# Fitting an antibody to a winged helix domain

Charged helices and glycine-rich loops make different demands on a binder: the former carry long, polar side chains, while the latter offer mostly backbone. An antibody Fv faced both on its target, a winged helix DNA-binding domain-containing protein from Pseudonocardiaceae. Every structure and binding effect here was computed, and however plausible, none was measured.

Target sequence: MTDDERRALRHAAEGAVLFHSGLWGVPTGFLWAGPDGGPAGRVPQWVTEALTVLERRGLVVFRVVLGTKDVAVRVTEAGLRALGRKNTA

Starting antibody: VH: EVQLVQSGAEVKKPGASVKVSCKASGYDFDDYSMHWVRQAPGQGLEWIGYILPLDGLATYRRKFQGRVTMTADTSTSTVYMELSSLRSEDTAVYYCARDPDLDLGLYGFAYWGQGTLVTVSS VL: DVQVTQSPSSLSASVGDRVTITCRSSQSVSDSNYGNDLSWYLHKPGKAPQLLIYEVSTRASGVPDRFSGSGSGTDFTLTISSLQPEDFATYYCQQRYFTSRTFGQGTKVEIK

Backbone model:
Amino acid sequence: MTDDERRALRHAAEGAVLFHSGLWGVPTGFLWAGPDGGPAGRVPQWVTEALTVLERRGLVVFRVVLGTKDVAVRVTEAGLRALGRKNTA
Amino acid sequence: EVQLVQSGAEVKKPGASVKVSCKASGYDFDDYSMHWVRQAPGQGLEWIGYILPLDGLATYRRKFQGRVTMTADTSTSTVYMELSSLRSEDTAVYYCARDPDLDLGLYGFAYWGQGTLVTVSS
Amino acid sequence: DVQVTQSPSSLSASVGDRVTITCRSSQSVSDSNYGNDLSWYLHKPGKAPQLLIYEVSTRASGVPDRFSGSGSGTDFTLTISSLQPEDFATYYCQQRYFTSRTFGQGTKVEIK
Repeated sequence: MTDDERRALRHAAEGAVLFHSGLWGVPTGFLWAGPDGGPAGRVPQWVTEALTVLERRGLVVFRVVLGTKDVAVRVTEAGLRALGRKNTA
Repeated sequence: EVQLVQSGAEVKKPGASVKVSCKASGYDFDDYSMHWVRQAPGQGLEWIGYILPLDGLATYRRKFQGRVTMTADTSTSTVYMELSSLRSEDTAVYYCARDPDLDLGLYGFAYWGQGTLVTVSS
Repeated sequence: DVQVTQSPSSLSASVGDRVTITCRSSQSVSDSNYGNDLSWYLHKPGKAPQLLIYEVSTRASGVPDRFSGSGSGTDFTLTISSLQPEDFATYYCQQRYFTSRTFGQGTKVEIK
């Protein structure tokens, strides 16, 4: 797991990440979650790339619900175990 | 052992700013979020927000947005919380509290600083 | 904003009594965001708060088994099965919802 992937996974574990399934004129993608659970802007590209890898590896999960509300990006049990292991020399 | 040691008490006038420090030891500072919680006299606990030292990103409760800034200094393992435009209702004991170990899930605050009294008086 | 309300605000009890404190949240803990992330704290004057219960019902390390947590949805309970002299304190529930944490207003437990 790269440093960027670990950072992104840590933010997801805090409840800070939403997935936007798409509304008219708005592309799908990941958003920051505000403290009330509402969207707080698009994540940077490095976060998008990291989350894409993490989802492929089964470390995060989210439901894709077309044309509705943003959904939480959840960390899986495997993702939580990965966060507990430090990548040290 | 995990230890969180905060700076000493502060007396401030309305309109000023205060910056409280929380020095961490006994764990890998970058890996855990640091939260701030306050308690005004006769009141309950109130969460202010948190910072993740790994990337310096912070999240604040809406009522504090615009007045609070959290920063982290990895070289000294210290988190700072600065509250500006102080009012008398900001008089409180301010605590730093560490996020728990994530391999055990996301749990409540297991480690707390000793508290810092901030008094705002004219 | 998530709102969390505790009941009662205070109570008086004798050593050995069973004490029950309730916590009600405006947002369900079982919503699809992060599940059962509700915790309970003990707070004594002049000391930092102490974590008692996390994830609704799991005792933190070193917490005696007389403390138990239960509940689901929006309604949660802390129970002290046999109150001890060291249990005089104010008790807080706390709910996590996305990145936010919200404490209840507290329940003060006093000895008769």

Numbering runs sequentially along each chain. Antibody residues are labelled heavy or light, and all others belong to the target.

At the start, the heavy chain lay mainly against the helix bearing R10, H11 and E14, while light CDR-L3 met the loops around G15 and P35. Each mutant was built on and compared with the baseline, the best design up to that point.

## 1. Light R101→H

The light R101→H change seemed to do nothing to predicted binding, and the baseline stood. The CDR-L3 arginine had formed a salt bridge with E14, whereas the shorter, mostly neutral histidine found no lasting partner. Heavy L102 also left L83. Light R96 settled against E14, which may have compensated.

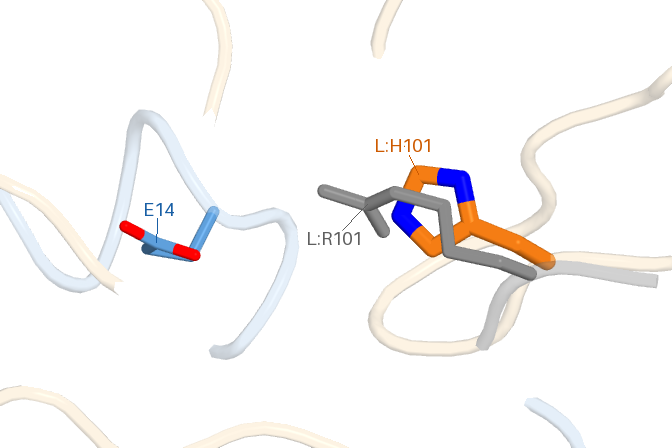
Light R101→H beside target E14, with the old side chain in gray, the new one in orange and the target in blue. Throughout, dashed lines are the polar contacts of just the one model drawn; a bond that most other predictions lack is treated as absent in the text.

## 2. Heavy L54→D

The heavy L54→D mutant was predicted to leave the antibody about as able to bind, and was not kept. In CDR-H2, leucine had rested on R7, while aspartate formed salt bridges with R7 and R10. The cost of pulling water away from these charges may have cancelled their attraction.

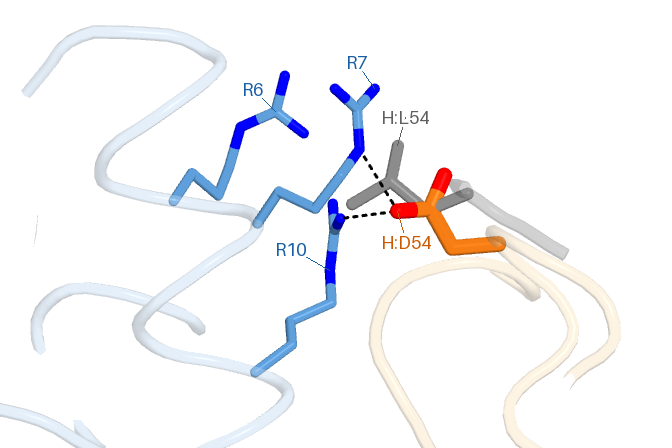
Heavy L54→D with target R6, R7 and R10.

## 3. Light T99→Y

For the light T99→Y mutant, the modelled interface bound far worse, so threonine stayed. This CDR-L3 residue had sat against A16. With tyrosine, the antibody could not be placed reliably on the target, leaving no contacts to compare. The ring may have been too large for the space.

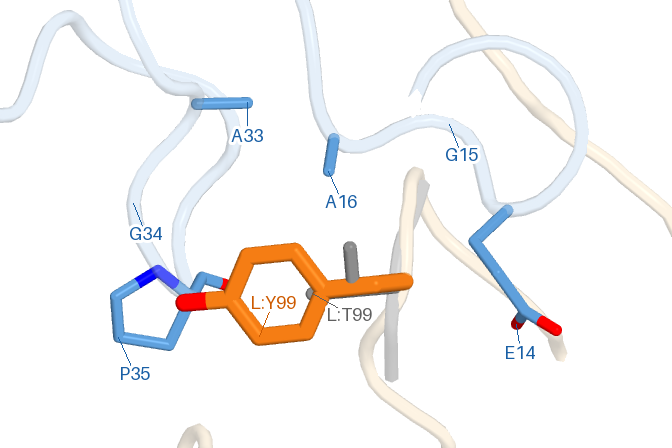
Light T99→Y with target E14 to A16 and A33 to P35.

## 4. Light S100→F

The light S100→F change seemed to hurt predicted binding and was dropped. Serine in CDR-L3 had touched P35 and hydrogen-bonded to its backbone. Phenylalanine lay against G34 and P35 without that bond, and heavy Y50 lost contact with E14. Nonpolar bulk was apparently a poor trade for the hydroxyl.

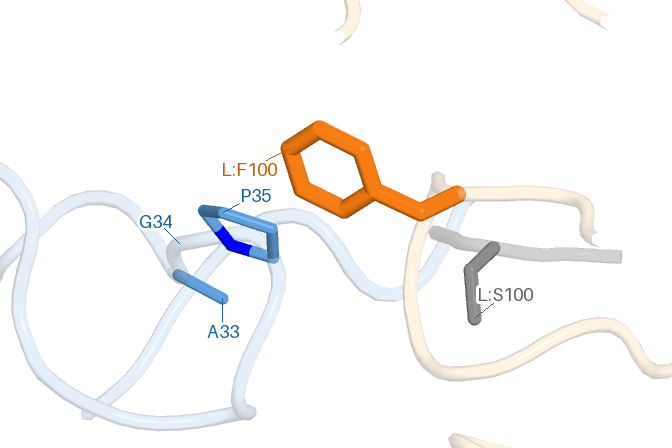
Light S100→F with target A33, G34 and P35.

## 5. Light F98→L

The light F98→L mutant was expected to bind about as well as the baseline, which remained in place. From CDR-L3, phenylalanine had reached L18, A33, G37 and A72. Leucine retained only L18 and G37, suggesting that the ring's wider reach contributed little.

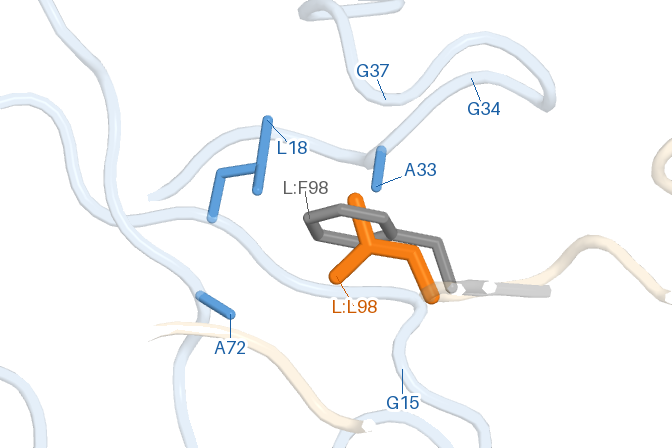
Light F98→L with target L18, A33, G37 and A72.

## 6. Light F98→G

With light F98→G, computed binding was worse, and the change was discarded. Glycine gave up the ring's contacts and only grazed E14 and G15, while heavy L102 came away from L83. Removing the side chain altogether probably left a gap or made the loop too flexible.

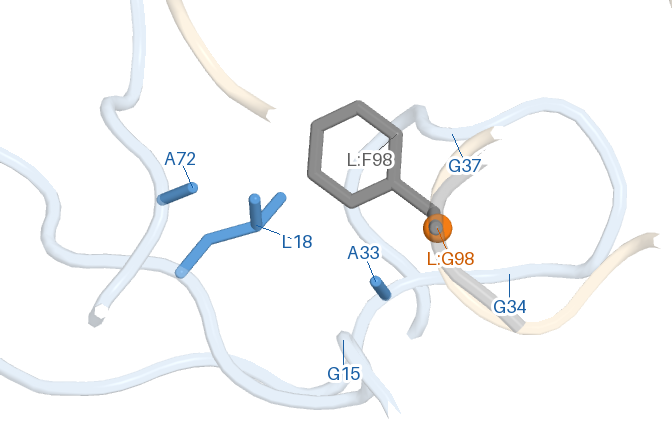
Light F98→G with target G15, L18, A33, G37 and A72.

## 7. Heavy L54→Y, heavy L102→F and light S32→I

Together, heavy L54→Y, heavy L102→F and light S32→I seemed to make no difference to predicted binding, and none was kept. Tyrosine held leucine's contact with R7, bonded to its backbone and reached R10. In CDR-H3, phenylalanine extended a contact with L83 to R10, A13 and L80. In CDR-L1, isoleucine met R63 where serine had brushed R74. Broader contact brought no net gain, though individual effects may have cancelled.

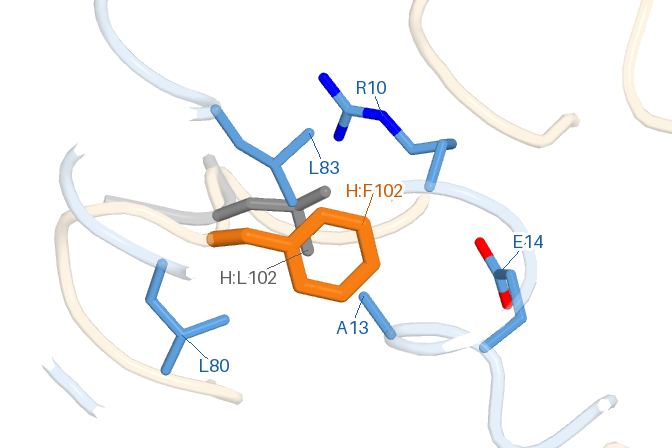
Heavy L102→F with target R10, A13, L80 and L83.

## 8. Heavy Y32→E, heavy Y50→L and light N33→T

The mutant carrying heavy Y32→E, heavy Y50→L and light N33→T was predicted to be less able to bind, and was set aside. Glutamate in CDR-H1 merely skimmed R10, as tyrosine had. Leucine in CDR-H2 lost tyrosine's contact with E14, and threonine in CDR-L1 lost a backbone hydrogen bond to R74. The whole antibody shifted, and no single change could be blamed.

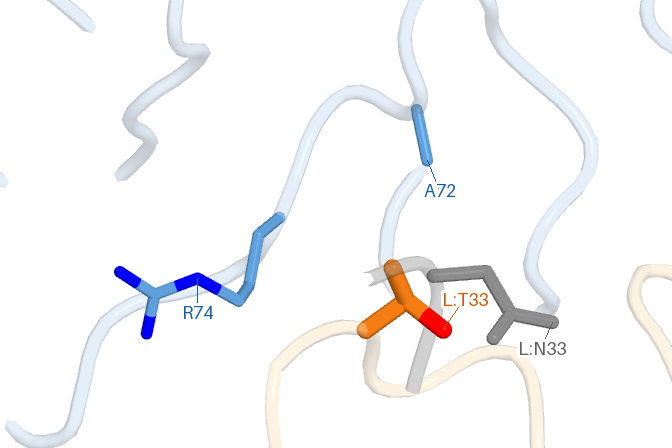
Light N33→T with target A72 and R74.

## 9. Light F98→N

For the light F98→N mutant, the modelled interface bound better, making it the new baseline. Asparagine gave up L18, A33 and A72 but stayed against G37 and hydrogen-bonded to its backbone. Nearby, light Y97 moved from D36 to G37, and light T99 bonded to the backbone of G34.

Glycine leaves its backbone accessible, and a small amide can pair with it in a way that phenylalanine, leucine and glycine cannot. That pairing, along with the neighbours' adjustment, plausibly explained the gain.

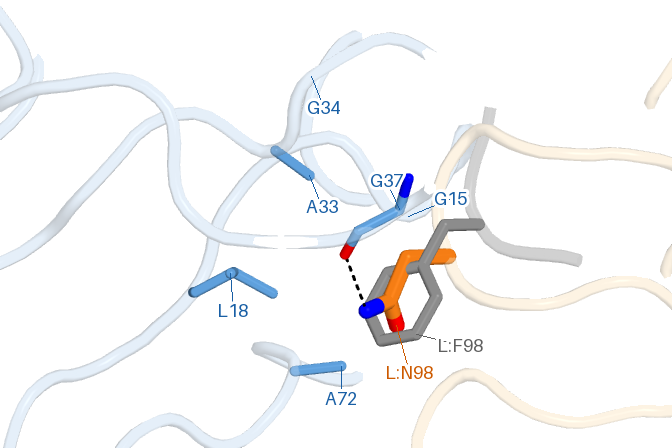
Light F98→N with target L18, A33, G34, G37 and A72.

## 10. Heavy L54→I, heavy L57→F and light G35→N

The combination of heavy L54→I, heavy L57→F and light G35→N seemed to help predicted binding, and all three entered the baseline. In CDR-H2, isoleucine touched R6 and R7 where the baseline's leucine had touched R7 and R10, and phenylalanine took over the contact with H11.

In CDR-L1, glycine had scarcely reached A72, whereas asparagine rested on it and bonded to the backbone of V73. Light N33 and light R96 also gained hydrogen bonds to the backbones of A72 and A13, respectively. Backbone pairing may again have helped, but the credit belonged to the group.

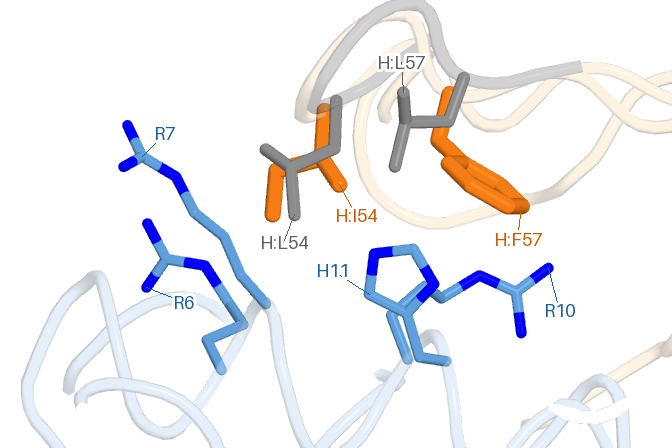
Heavy L54→I and heavy L57→F with target R6, R7, R10 and H11.

## 11. Heavy P100→D, heavy D103→Y and light R96→Y

Heavy P100→D, heavy D103→Y and light R96→Y were predicted to leave the antibody far less able to bind, and were rejected. The two CDR-H3 residues had made only glancing contact, proline with R10 and aspartate with R81 and G84. Light R96, in CDR-L3, had bonded to the backbone of A13. Losing that bond may have mattered, but no dependable model of the complex emerged to show the cause.

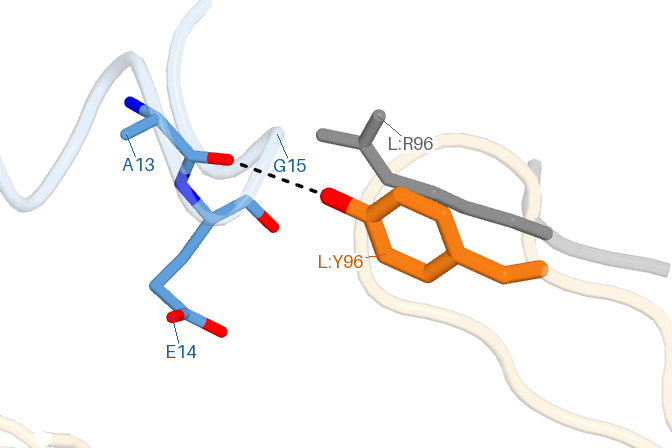
Light R96→Y with target A13, E14 and G15.

## 12. Light T99→V

With light T99→V, the modelled interface bound much as before, so the baseline kept threonine. Valine lost the contact with A33 and the hydrogen bond to G34, but still touched A16 and paired backbone to backbone with G15. Since valine resembles threonine in shape and tyrosine does not, size appeared to matter more here than the hydroxyl.

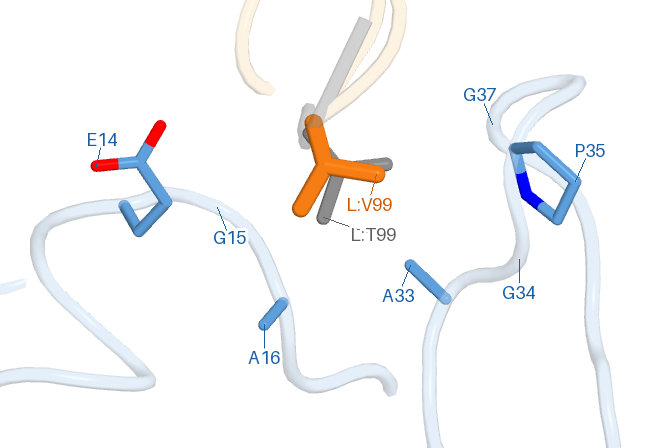
Light T99→V with target G15, A16, A33 and G34.

## 13. Heavy L52→K

The heavy L52→K change seemed to hurt predicted binding severely and went no further. Leucine in CDR-H2 had lain against R10 and H11. Lysine kept H11 and formed a salt bridge with E14, but the antibody shifted. Heavy S33 and heavy H35 lost their hydrogen bonds to E14, and heavy D31 lost its backbone bond to R10. The new charge pair probably displaced a more valuable network.

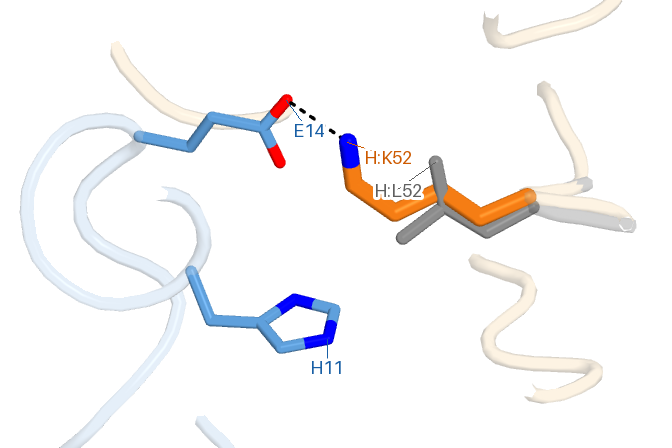
Heavy L52→K with target H11 and E14, the old antibody overlaid on the new pose.

## 14. Light N98→Q

The light N98→Q mutant was expected to be less able to bind, so asparagine stayed. Glutamine still touched G37, but its hydrogen bond went to the backbone of G15 instead, and light T99 lost its own pairing with G15. One extra methylene apparently carried the amide to a less useful partner.

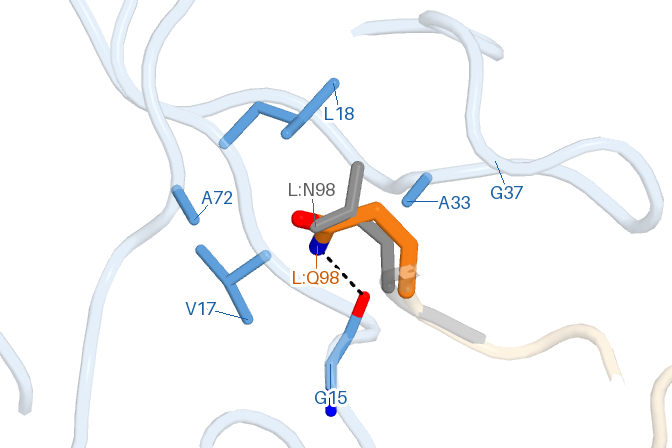
Light N98→Q with target G15, L18, A33 and G37.

## 15. Heavy Y107→I

For heavy Y107→I, computed binding was about the same, and the baseline held. The CDR-H3 tyrosine had leaned on L80, while isoleucine made no consistent contact with the target. That nonpolar contact therefore seemed dispensable.

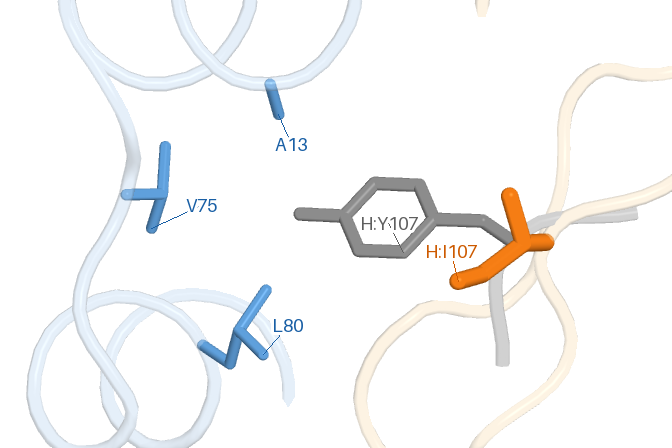
Heavy Y107→I with target A13, V75 and L80.

## 16. Heavy P100→V

The heavy P100→V change seemed to help predicted binding and joined the baseline. Direct contacts did not explain this, since proline had only grazed R10 and valine had no regular target partner. Elsewhere, heavy D103 gained a salt bridge with R10, heavy F57 reached W32, and light Y34 bonded to the backbone of D70. Proline restricts backbone geometry, so replacing it may have let CDR-H3 settle differently.

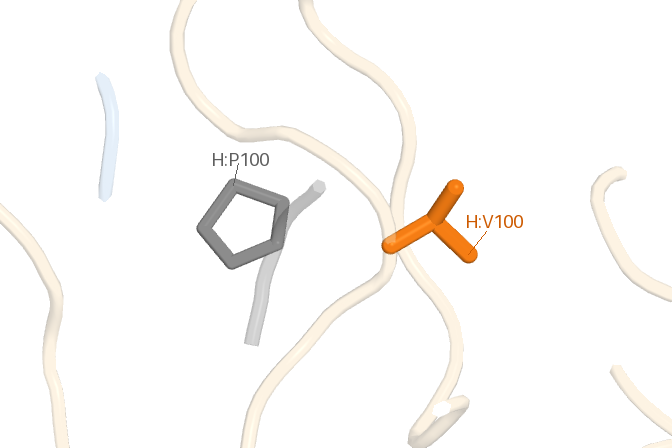
Heavy P100→V, with the old antibody overlaid on the new pose and no target residue near enough to draw.

## 17. Heavy L52→A, light N98→G and light T99→V

The mutant combining heavy L52→A, light N98→G and light T99→V was predicted to be far less able to bind, and was discarded. Alanine lost R10 and hardly reached H11. Glycine let go of G37, and valine kept A16 without threonine's bonds to G15 and G34. Both the helix and the loops lost partners, so this mutant alone could not show which loss dominated.

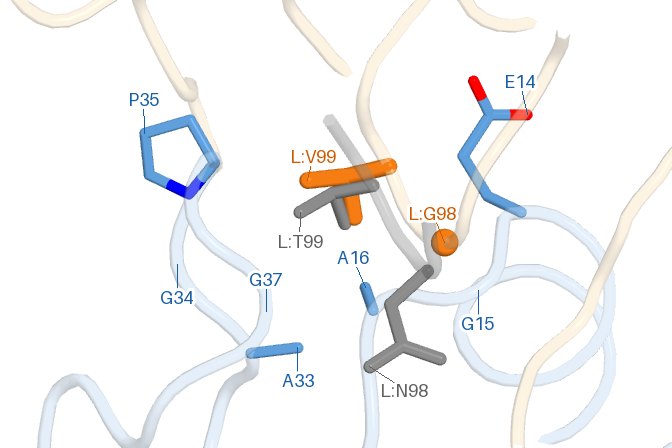
Light T99→V and light N98→G with target G15, A16, G34 and G37.

## 18. Light N98→G

With light N98→G alone, the modelled interface bound far worse, and the baseline was retained. Asparagine's hold on G37 gave way to faint contact with E14 and G15. Salt bridges from heavy D103 to R10 and from light D31 to K69 also vanished. This change was thus sufficient for a large predicted loss, leaving the effect of heavy L52→A unresolved.

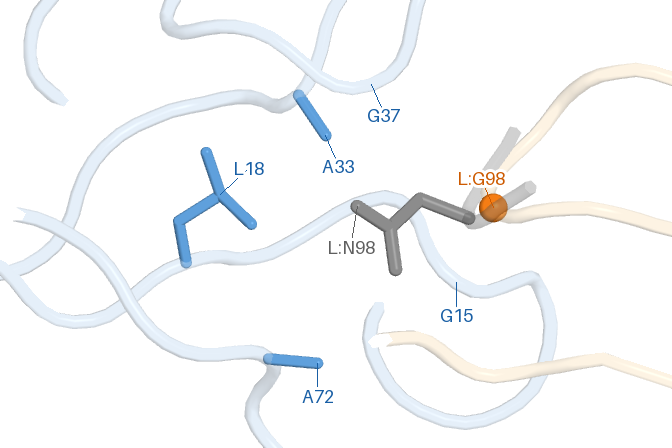
Light N98→G with target G15, L18, A33, G37 and A72.

## What the predictions favored

Mutant 16 was the best design overall, with a confidently modelled interface and far better predicted binding than the start. It carried heavy L54→I, heavy L57→F, heavy P100→V, light G35→N and light F98→N.

Final antibody: VH: EVQLVQSGAEVKKPGASVKVSCKASGYDFDDYSMHWVRQAPGQGLEWIGYILPIDGFATYRRKFQGRVTMTADTSTSTVYMELSSLRSEDTAVYYCARDVDLDLGLYGFAYWGQGTLVTVSS VL: DVQVTQSPSSLSASVGDRVTITCRSSQSVSDSNYNNDLSWYLHKPGKAPQLLIYEVSTRASGVPDRFSGSGSGTDFTLTISSLQPEDFATYYCQQRYNTSRTFGQGTKVEIK

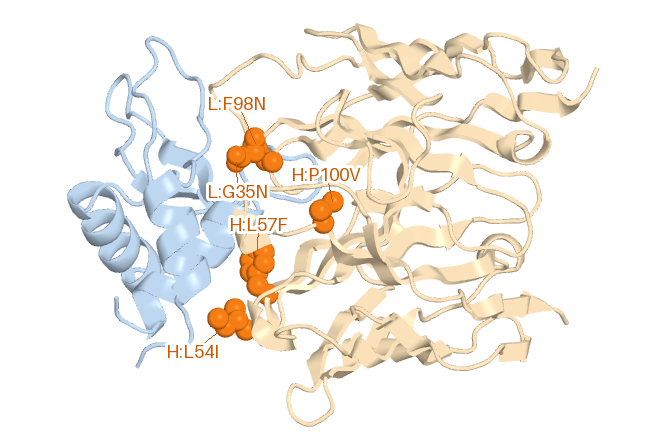
The final complex, with the target in pale blue, the antibody in pale orange and side chains that differ from the start as orange spheres.

Against the target's glycine-rich loops, the predictions favored compact residues that could pair with backbone. The clearest case was light 98, where asparagine reached G37 and outperformed longer, nonpolar or absent side chains. Light 99 suited a small branched residue, threonine or valine, and light 100 did better with serine than phenylalanine. Light N33, light Y34 and light R96 supplied further bonds to target backbone, although none was tested alone.

Along the charged helix, the models favored leucine over lysine at heavy 52, preserving the hydrogen bonds around E14. Heavy 54 was more tolerant, and valine at heavy 100 appeared to help indirectly. Heavy I54, heavy F57 and light N35 were supported only as a set.

The predictions argued against aromatic bulk at light 99 and light 100, glycine or glutamine at light 98, and a new salt bridge bought at the expense of existing hydrogen bonds.